# Reshaping a minibinder against a Zhongshania aldehyde-activating protein

Our target is the aldehyde-activating protein from Zhongshania.

Target sequence: MSYKSLGSCPCENVNFSVTLPQALEHYRPRKCDCDFCRHHNASYLSDPNGRLDITSSVTLRASKQGSEQASFLSCPHCQALIAVVYAFPTGLKGAINTALLANPKLLQVAVDVSPKNLSRNDKRIRWNETWFTVSINGLNNFNL

Starting minibinder: NPNMTEAERQEKIRQLRQAIANIIEMIEIAEEFLEEGKYDEAELQEIRRKLIRQLMRLIAMLREAQQ

In silico complex, binder last:
């Protein structure tokens, strides 16, 4: 059984669906305490057995912060933080910013997390074990 | 863009068609939720309206790319 949720950025250029093995009510988002995530008041949802499918009419902006390996994806028009992603050899993995879900109030109270002094390798192992399988479609690669 | 190669134009068309298909699928999901009655109807209708607006934008972009 799978549970789907929808969301979009405020300007509606970026849309996504989330497919989960459990209903949203069973999830606690993870609120990262790094400077960037605190600035955006970001909390994230993921599940290694779920999917995040992003469709965009604009090319997403990708940026890395400090010494981070993962990329933060944002809408270039409204600046909304969409997701954090990392490209593994097996495919793209990531977590969605829960503020953009259509029904974020169904989630449990966020838990504060500090990916503290994990090594770069240990962070990647954690991401591979906890993040969604991600697809990105639409004009993300169009601006040729 | 008048400097776009034919290969680039065809890739843009392919990507727009895929995006349109994905947005249609999301609209179908929202319609399924409305039929199930599990969530707030007004919120679901707003989601559906947003997706329809995006669909119309993508269709216009596709038509422009096709000339």
């Amino acid at each position: 059984m799978s549970y789907k949720s929808l969301g979009s950025c405020p300007c509606e250029n970026v849309n996504f669906s989330v497919t989960l093995p459990q209903a949203l009510e069973h999830y606690r988002p993870r609120k990262c305490d790094c400077d960037f995530c605190r600035h955006h008041n970001a909390s994230y949802l993921s599940d290694p057995n779920g999917r995040l499918d992003i469709t965009s009419s604009v090319t997403l902006r990708a940026s890395k912060q400090g010494s981070e390996q993962a990329s933060f994806l944002s809408c270039p028009h409204c600046q909304a933080l969409i997701a954090v992603v990392y490209a593994f050899p097996t495919g793209l993995k990531g977590a969605i910013n829960t503020a953009l879900l259509a029904n974020p109030k169904l989630l449990q109270v966020a838990v504060d997390v500090s990916p503290k002094n994990l090594s770069r390798n240990d962070k990647r192992i954690r991401w591979n074990e906890t993040w969604f399988t991600v697809s990105i479609n639409g004009l993300n690669n169009f601006n040729l | 863009n008048p400097n776009m190669t034919e290969a680039e134009r065809q890739e843009k068309i392919r990507q727009l068609r895929q995006a349109i298909a994905n947005i249609i699928e999301m609209i179908e999901i929202a319609e399924e939720f409305l039929e199930e009655g599990k969530y707030d109807e007004a919120e679901l209708q707003e989601i559906r309206r947003k997706l329809i607006r995006q669909l119309m934008r993508l269709i216009a972009m596709l038509r422009e790319a096709q000339q």

Every structure and outcome here is a prediction, with no binding measurement behind it.

## The two helices against the target's strands

We begin by giving the binder Q15I+L16V+M26T. On helix 1, Q15 rests against target G138, L16 against target L139, and M26 stretches across target L6, N15, F16 and S17. The combination is predicted to be severely damaging. No reliable bound structure emerges, and the parent sequence, our best design so far, stays as it is. Threonine may be too short to cover methionine's patch, though any of the substitutions could be responsible.

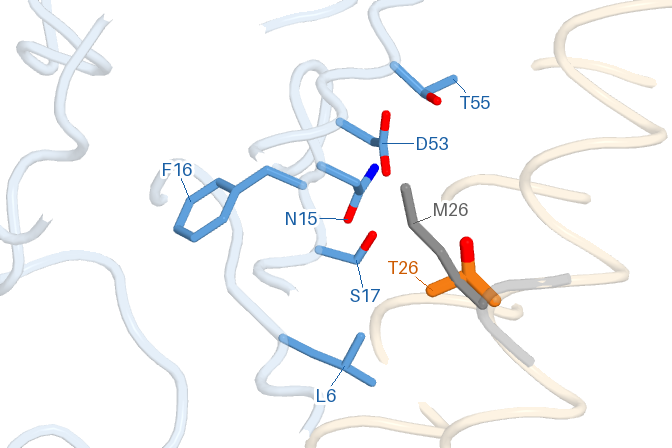
M26T beside target L6, N15, F16 and S17, with the old side chain gray, the new one orange and the target's residues blue. Throughout, dashed lines are the polar contacts of just the one model drawn; only those that persist from model to model count as bonds in the text.

Next comes A19Q+M61F. Binder A19 only grazes target T55 and G138, while M61, on helix 2, lies against target L139. Predicted affinity is far lower, and the binder's placement becomes uncertain. Both side chains grow, so crowding is a plausible cause.

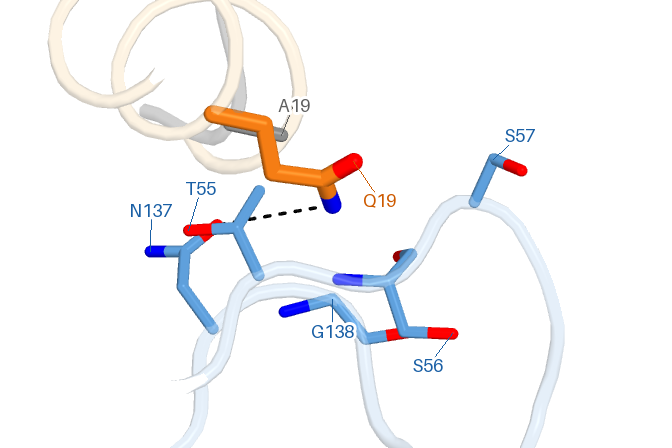
A19Q near target T55, S56, S57, N137 and G138.

Now consider N22L+I23M+R53K. Binder N22 hydrogen-bonds to target T55, I23 touches target N15 and T55, and R53 forms a salt bridge with target E12. This trial comes out behind in the prediction. L22 meets target N137, M23 keeps isoleucine's partners, and K53 has no lasting contact, although binder K50 now pairs with target E12. Binder Q54 also loses its hydrogen bond to target N15, so the cost may lie in disturbed polar contacts.

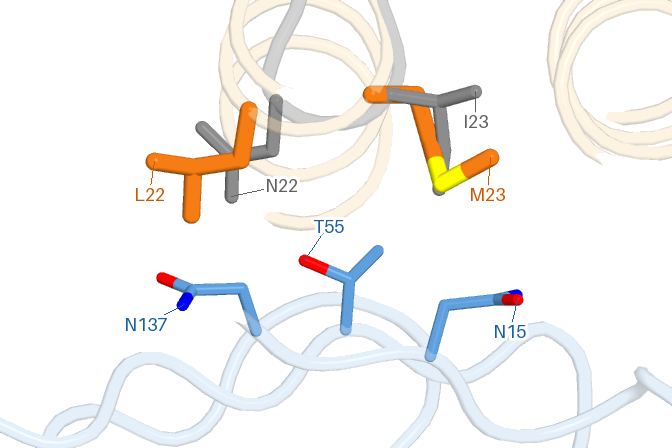
N22L+I23M with target N15, T55 and N137.

M26V+I29N changes the methionine spanning target L6 and N15 through S17, along with an isoleucine lying on target K4 and L6. The pair is expected to reduce affinity. V26 reaches only target L6, and N29 makes no stable contact. Binder K38 finds new partners, including a salt bridge to target E25, but these apparently cannot replace the lost nonpolar cover on the strands.

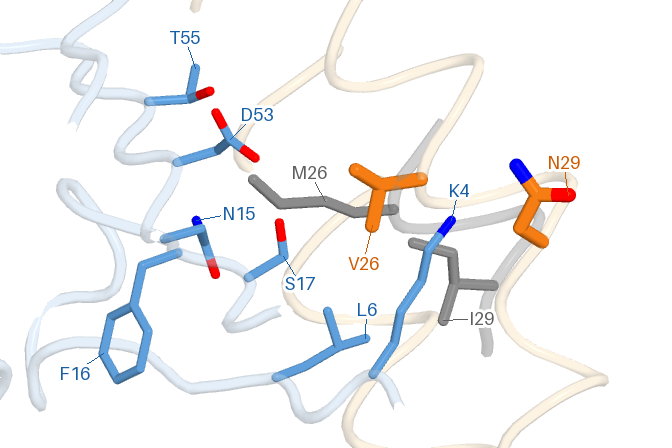
M26V+I29N with target K4, L6, N15, F16 and S17.

With Q15W+M26H+L51Y, rings replace the side chains touching target G138, the strand patch around target F16, and target N15, respectively. The variant falls far behind in the prediction and has no convincing binding geometry. Perhaps rigid rings fit poorly where more adaptable chains lie in the parent sequence.

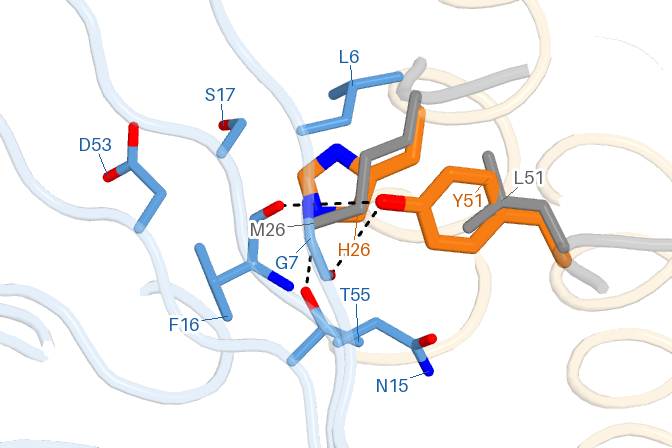
M26H+L51Y among target L6, G7, N15, F16 and S17.

## The loops around target E12 and G138

Take K12L+K50R+Q54N. Binder K12 contacts target L139, K50 contacts target E12, and Q54 hydrogen-bonds to the target's N13 backbone, N15 and S57. These substitutions are expected to reduce affinity sharply, and they leave no dependable complex to inspect. Asparagine keeps glutamine's amide but is one carbon shorter, which could put those partners out of reach.

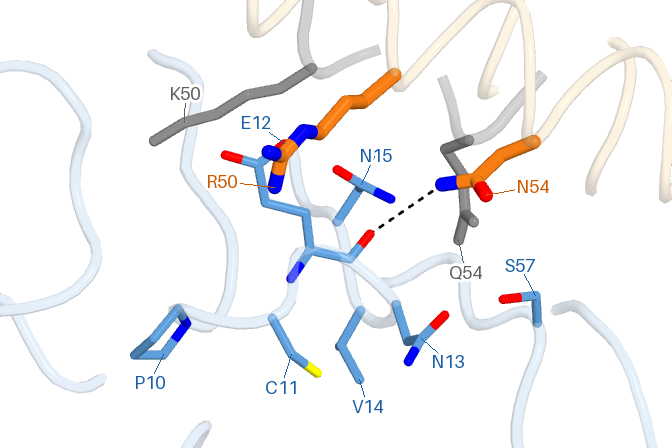
Q54N+K50R by target E12, N13, N15 and S57.

In Q15N+K50M, we change the glutamine beside target G138 and the lysine beside target E12. Predicted affinity is higher, and this becomes the parent sequence. Binder N15 only brushes target N137 and G138, while M50 still leans on target E12, suggesting that this contact needs no positive charge. Elsewhere, binder A19, E25 and Y39 gain contacts with target N137, K4 and N103, respectively, as N22 lets go of target T55 and F33 loosens from target K4. The benefit may come from this resettling, and we cannot assign it to either substitution.

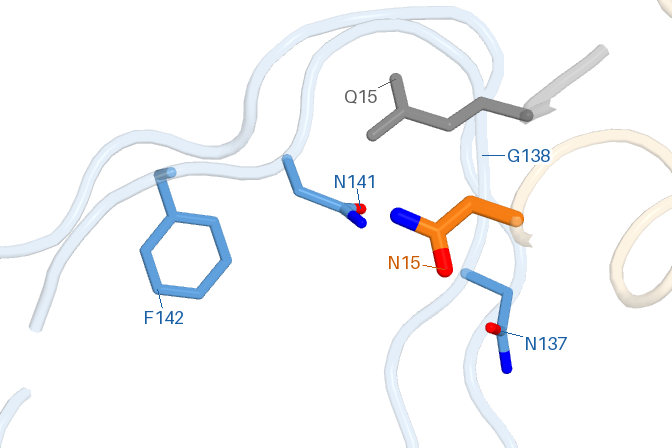
Q15N next to target N137 and G138.

On that background we try A30F+R57V+L58F. Binder A30 skims target L6, R57 lightly touches target E12, N13 and S57, and L58 sits against target S57. The set is predicted to be highly damaging, with no trustworthy bound arrangement. The added phenylalanines may demand more room than the interface offers.

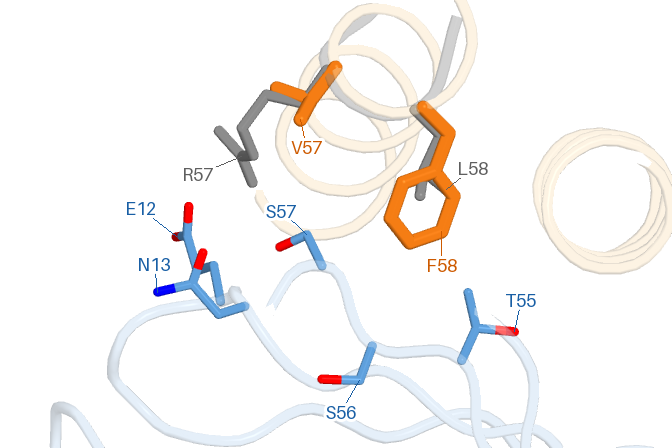
L58F+R57V, overlaid on the earlier design's pose, near target E12, N13, T55 and S57.

A30F+M50Y alters the alanine at the edge of target L6 and the methionine against target E12. Predicted affinity is much lower, and the binder cannot be placed with confidence. Sharing A30F with the previous trial makes that substitution a suspect, but it is never tested alone, and tyrosine could also crowd the target loop.

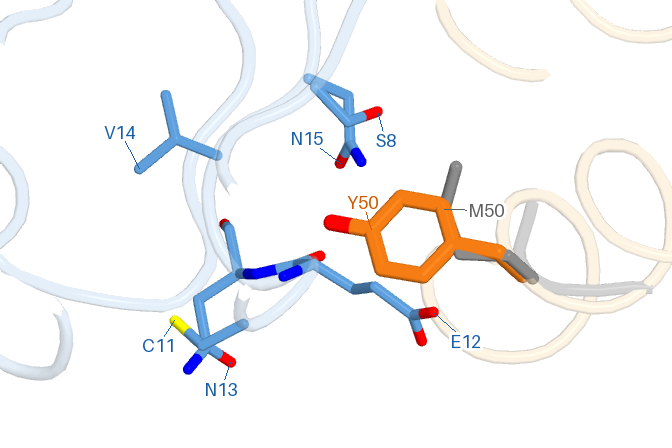
M50Y, overlaid on the earlier design's pose, near target S8, E12, N13 and N15.

## Around target L139 and N15

Now to A7G+E28R+M61A. Neither A7 nor E28 has a regular partner on the target, whereas M61 touches target S57 and L139. The trial comes out ahead in the prediction, and all three substitutions are carried forward. A61 still meets target L139, and binder N15 now lies against target N137 and hydrogen-bonds to the target's G138 backbone, although binder E25 loses its salt bridge to target K4. A smaller residue 61 might let this end settle, but the change in charge at position 28 could matter too.

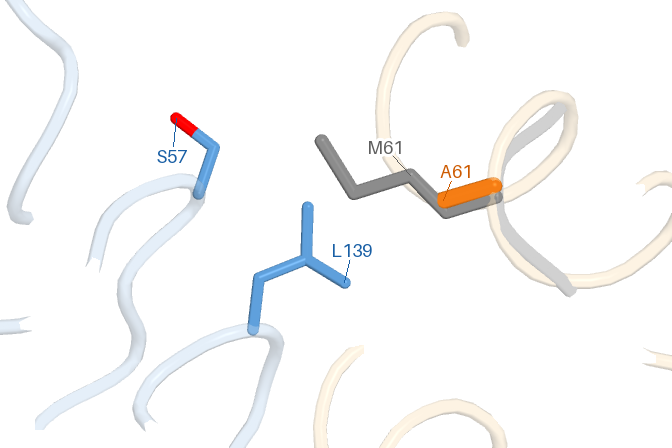
M61A beside target S57 and L139.

L16T+M50N puts polar side chains where L16 covers target G138 and L139 and M50 covers target S8 and E12. This is predicted to be damaging. T16 loses hold of the target. N50 stays against target E12 and hydrogen-bonds to target N15, while binder Q54 trades its bonds to target N13 and N15 for one to the target's E12 backbone. A new hydrogen bond, it seems, need not pay for lost packing and a rearranged network.

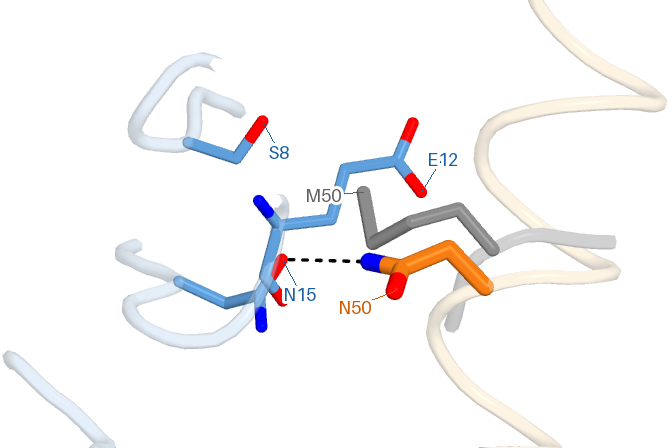
M50N with target S8, E12 and N15.

What about N15S+Q18V+L58N? Binder N15 bonds to the target's G138 backbone and, like Q18, touches target N137, while L58 rests on target S57. Predicted affinity is lower. S15 preserves the backbone bond and V18 the contact with target N137, but N58 only grazes target S57 and G138. Binder Q54 again loses its bonds to target N13 and N15, so losing leucine's support may unsettle helix 2.

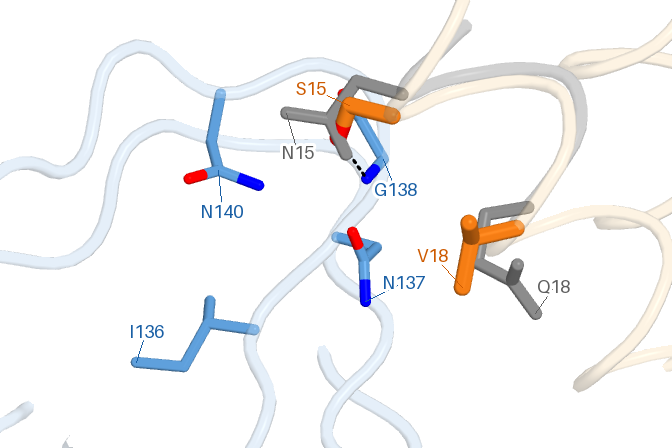
N15S+Q18V alongside target I136, N137, G138 and N140.

## The rim and the centre of the interface

F33N+D40S takes us to the rim, where F33 makes only glancing contact with target K4 and D40, in the binder's loop, has no consistent partner. The pair is predicted to be tolerated, with essentially no change, and the parent sequence is retained. N33 and S40 are just as loosely engaged, so these side chains probably contribute little.

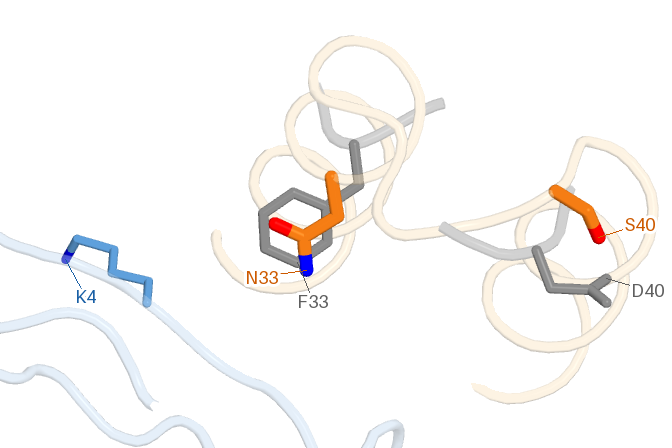
F33N+D40S with target K4.

Then we have N15S+M26D+R57K. Binder N15 engages target N137 and G138, M26 spans target L6, N15, F16 and S17, and R57 skirts target E12, N13 and S57. The variant comes out far behind in the prediction, without a credible bound structure. Burying a charged aspartate on the strands is the likeliest problem. Notice that threonine, valine, histidine and aspartate at position 26 all accompany predicted losses, though always alongside other substitutions.

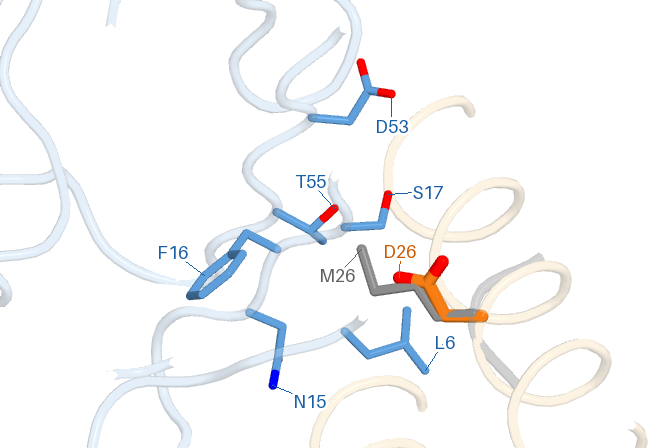
M26D facing target L6, N15, F16 and S17.

L16S+Q54T+A61W involves both helices. L16 lies on target G138 and L139, Q54 bonds to target N13, N15 and S57, and A61 touches target L139. The combination is expected to reduce affinity greatly. S16 and T54 scarcely reach the target, while W61 keeps its contact with target L139. New contacts from binder N15 to target N141 and from L58 to target L139 apparently cannot compensate. Like asparagine earlier, threonine is probably too short to do glutamine's job.

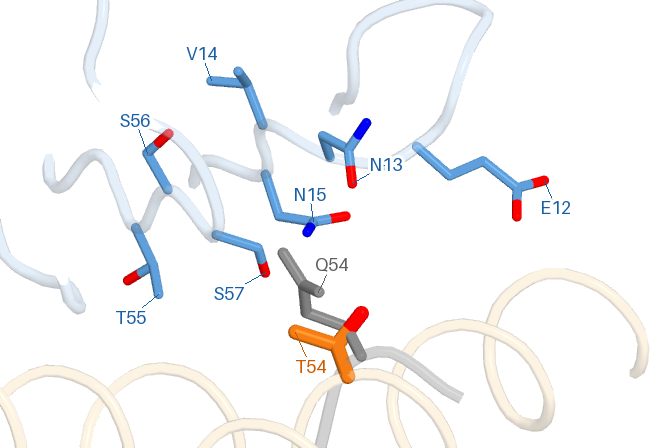
Q54T amid target E12, N13, N15 and S57.

In A19G+E35R+E43Q, the original A19 sits against target N137, E35 has no persistent contact, and E43 just brushes target N103. The set is predicted to be advantageous and joins the parent sequence. Q43 hydrogen-bonds to the target's A102 backbone, and G19 lightly touches target T55, N137 and G138. Binder N15 leaves target N137 and now bonds to target G138 backbone to backbone. Glycine may allow a closer approach, consistent with the predicted loss in the trial containing A19Q, but the Q43 bond or the removal of negative charge could equally explain the gain.

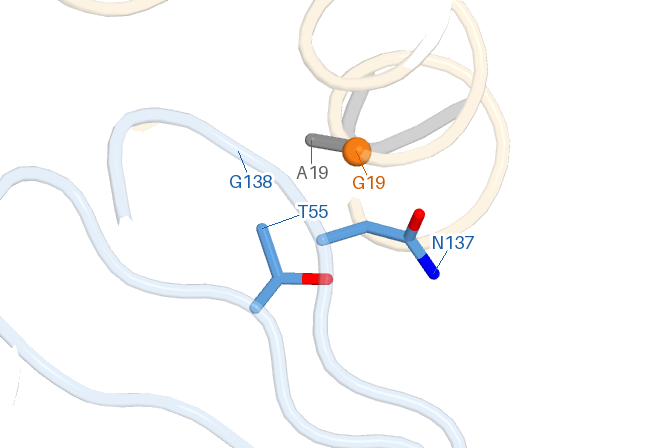
A19G near target T55, N137 and G138.

R53Y+A61M replaces the arginine paired with target E12 and the alanine against target L139. Predicted affinity is about the same, so the parent sequence stands. Y53 has no stable partner, M61 reaches target S57 and L139, and binder R57 gains hydrogen bonds to target N13 and S57. Gains may offset losses here, and neither the salt bridge nor a small residue 61 appears indispensable.

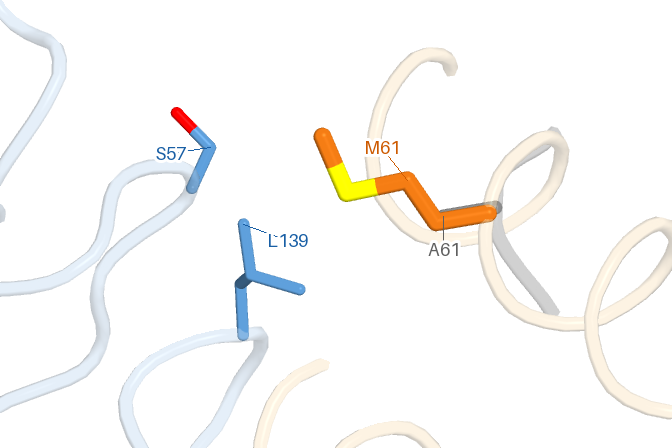
A61M beside target S57 and L139.

## The interface as a whole

The best design combines Q15N+K50M, A7G+E28R+M61A and A19G+E35R+E43Q. Its predicted affinity is far higher than that of the starting design, and its interface is modelled with confidence.

Final sequence: NPNMTEGERQEKIRNLRQGIANIIEMIRIAEEFLREGKYDEAQLQEIRRMLIRQLMRLIAALREAQQ

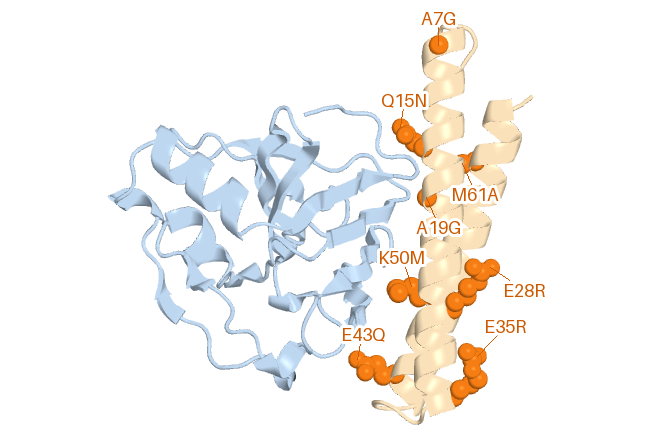
The final complex, with the target pale blue, the binder pale orange and the side chains that differ from the start as orange spheres.

So what does this target want? With the caution that every substitution is tested in company, the predictions favor nonpolar cover for its strands: a long, flexible M26 across target L6, N15, F16 and S17, flanked by I23, I29 and L51. They also favor glutamine at binder position 54, with the reach to hydrogen-bond to the target's N13 backbone, N15 and S57.

Around that centre, they favor L16 on target G138 and L139, M50 on target S8 and E12, and L58 on target S57. Compact residues at binder positions 15 and 19 suit the approach to target G138, and a neutral amide at 43 can bond to the target's A102 backbone. Binder positions 33, 40, 53 and 61 appear to allow some latitude.

The predictions argue against shortening or charging residue 26, shortening residue 54, and making the nonpolar contacts at 16, 29, 50 and 58 polar. They also discourage combinations that add bulk at 19 or aromatic rings at 15, 30, 50, 51 or 58, where the helices seem to have little room to spare.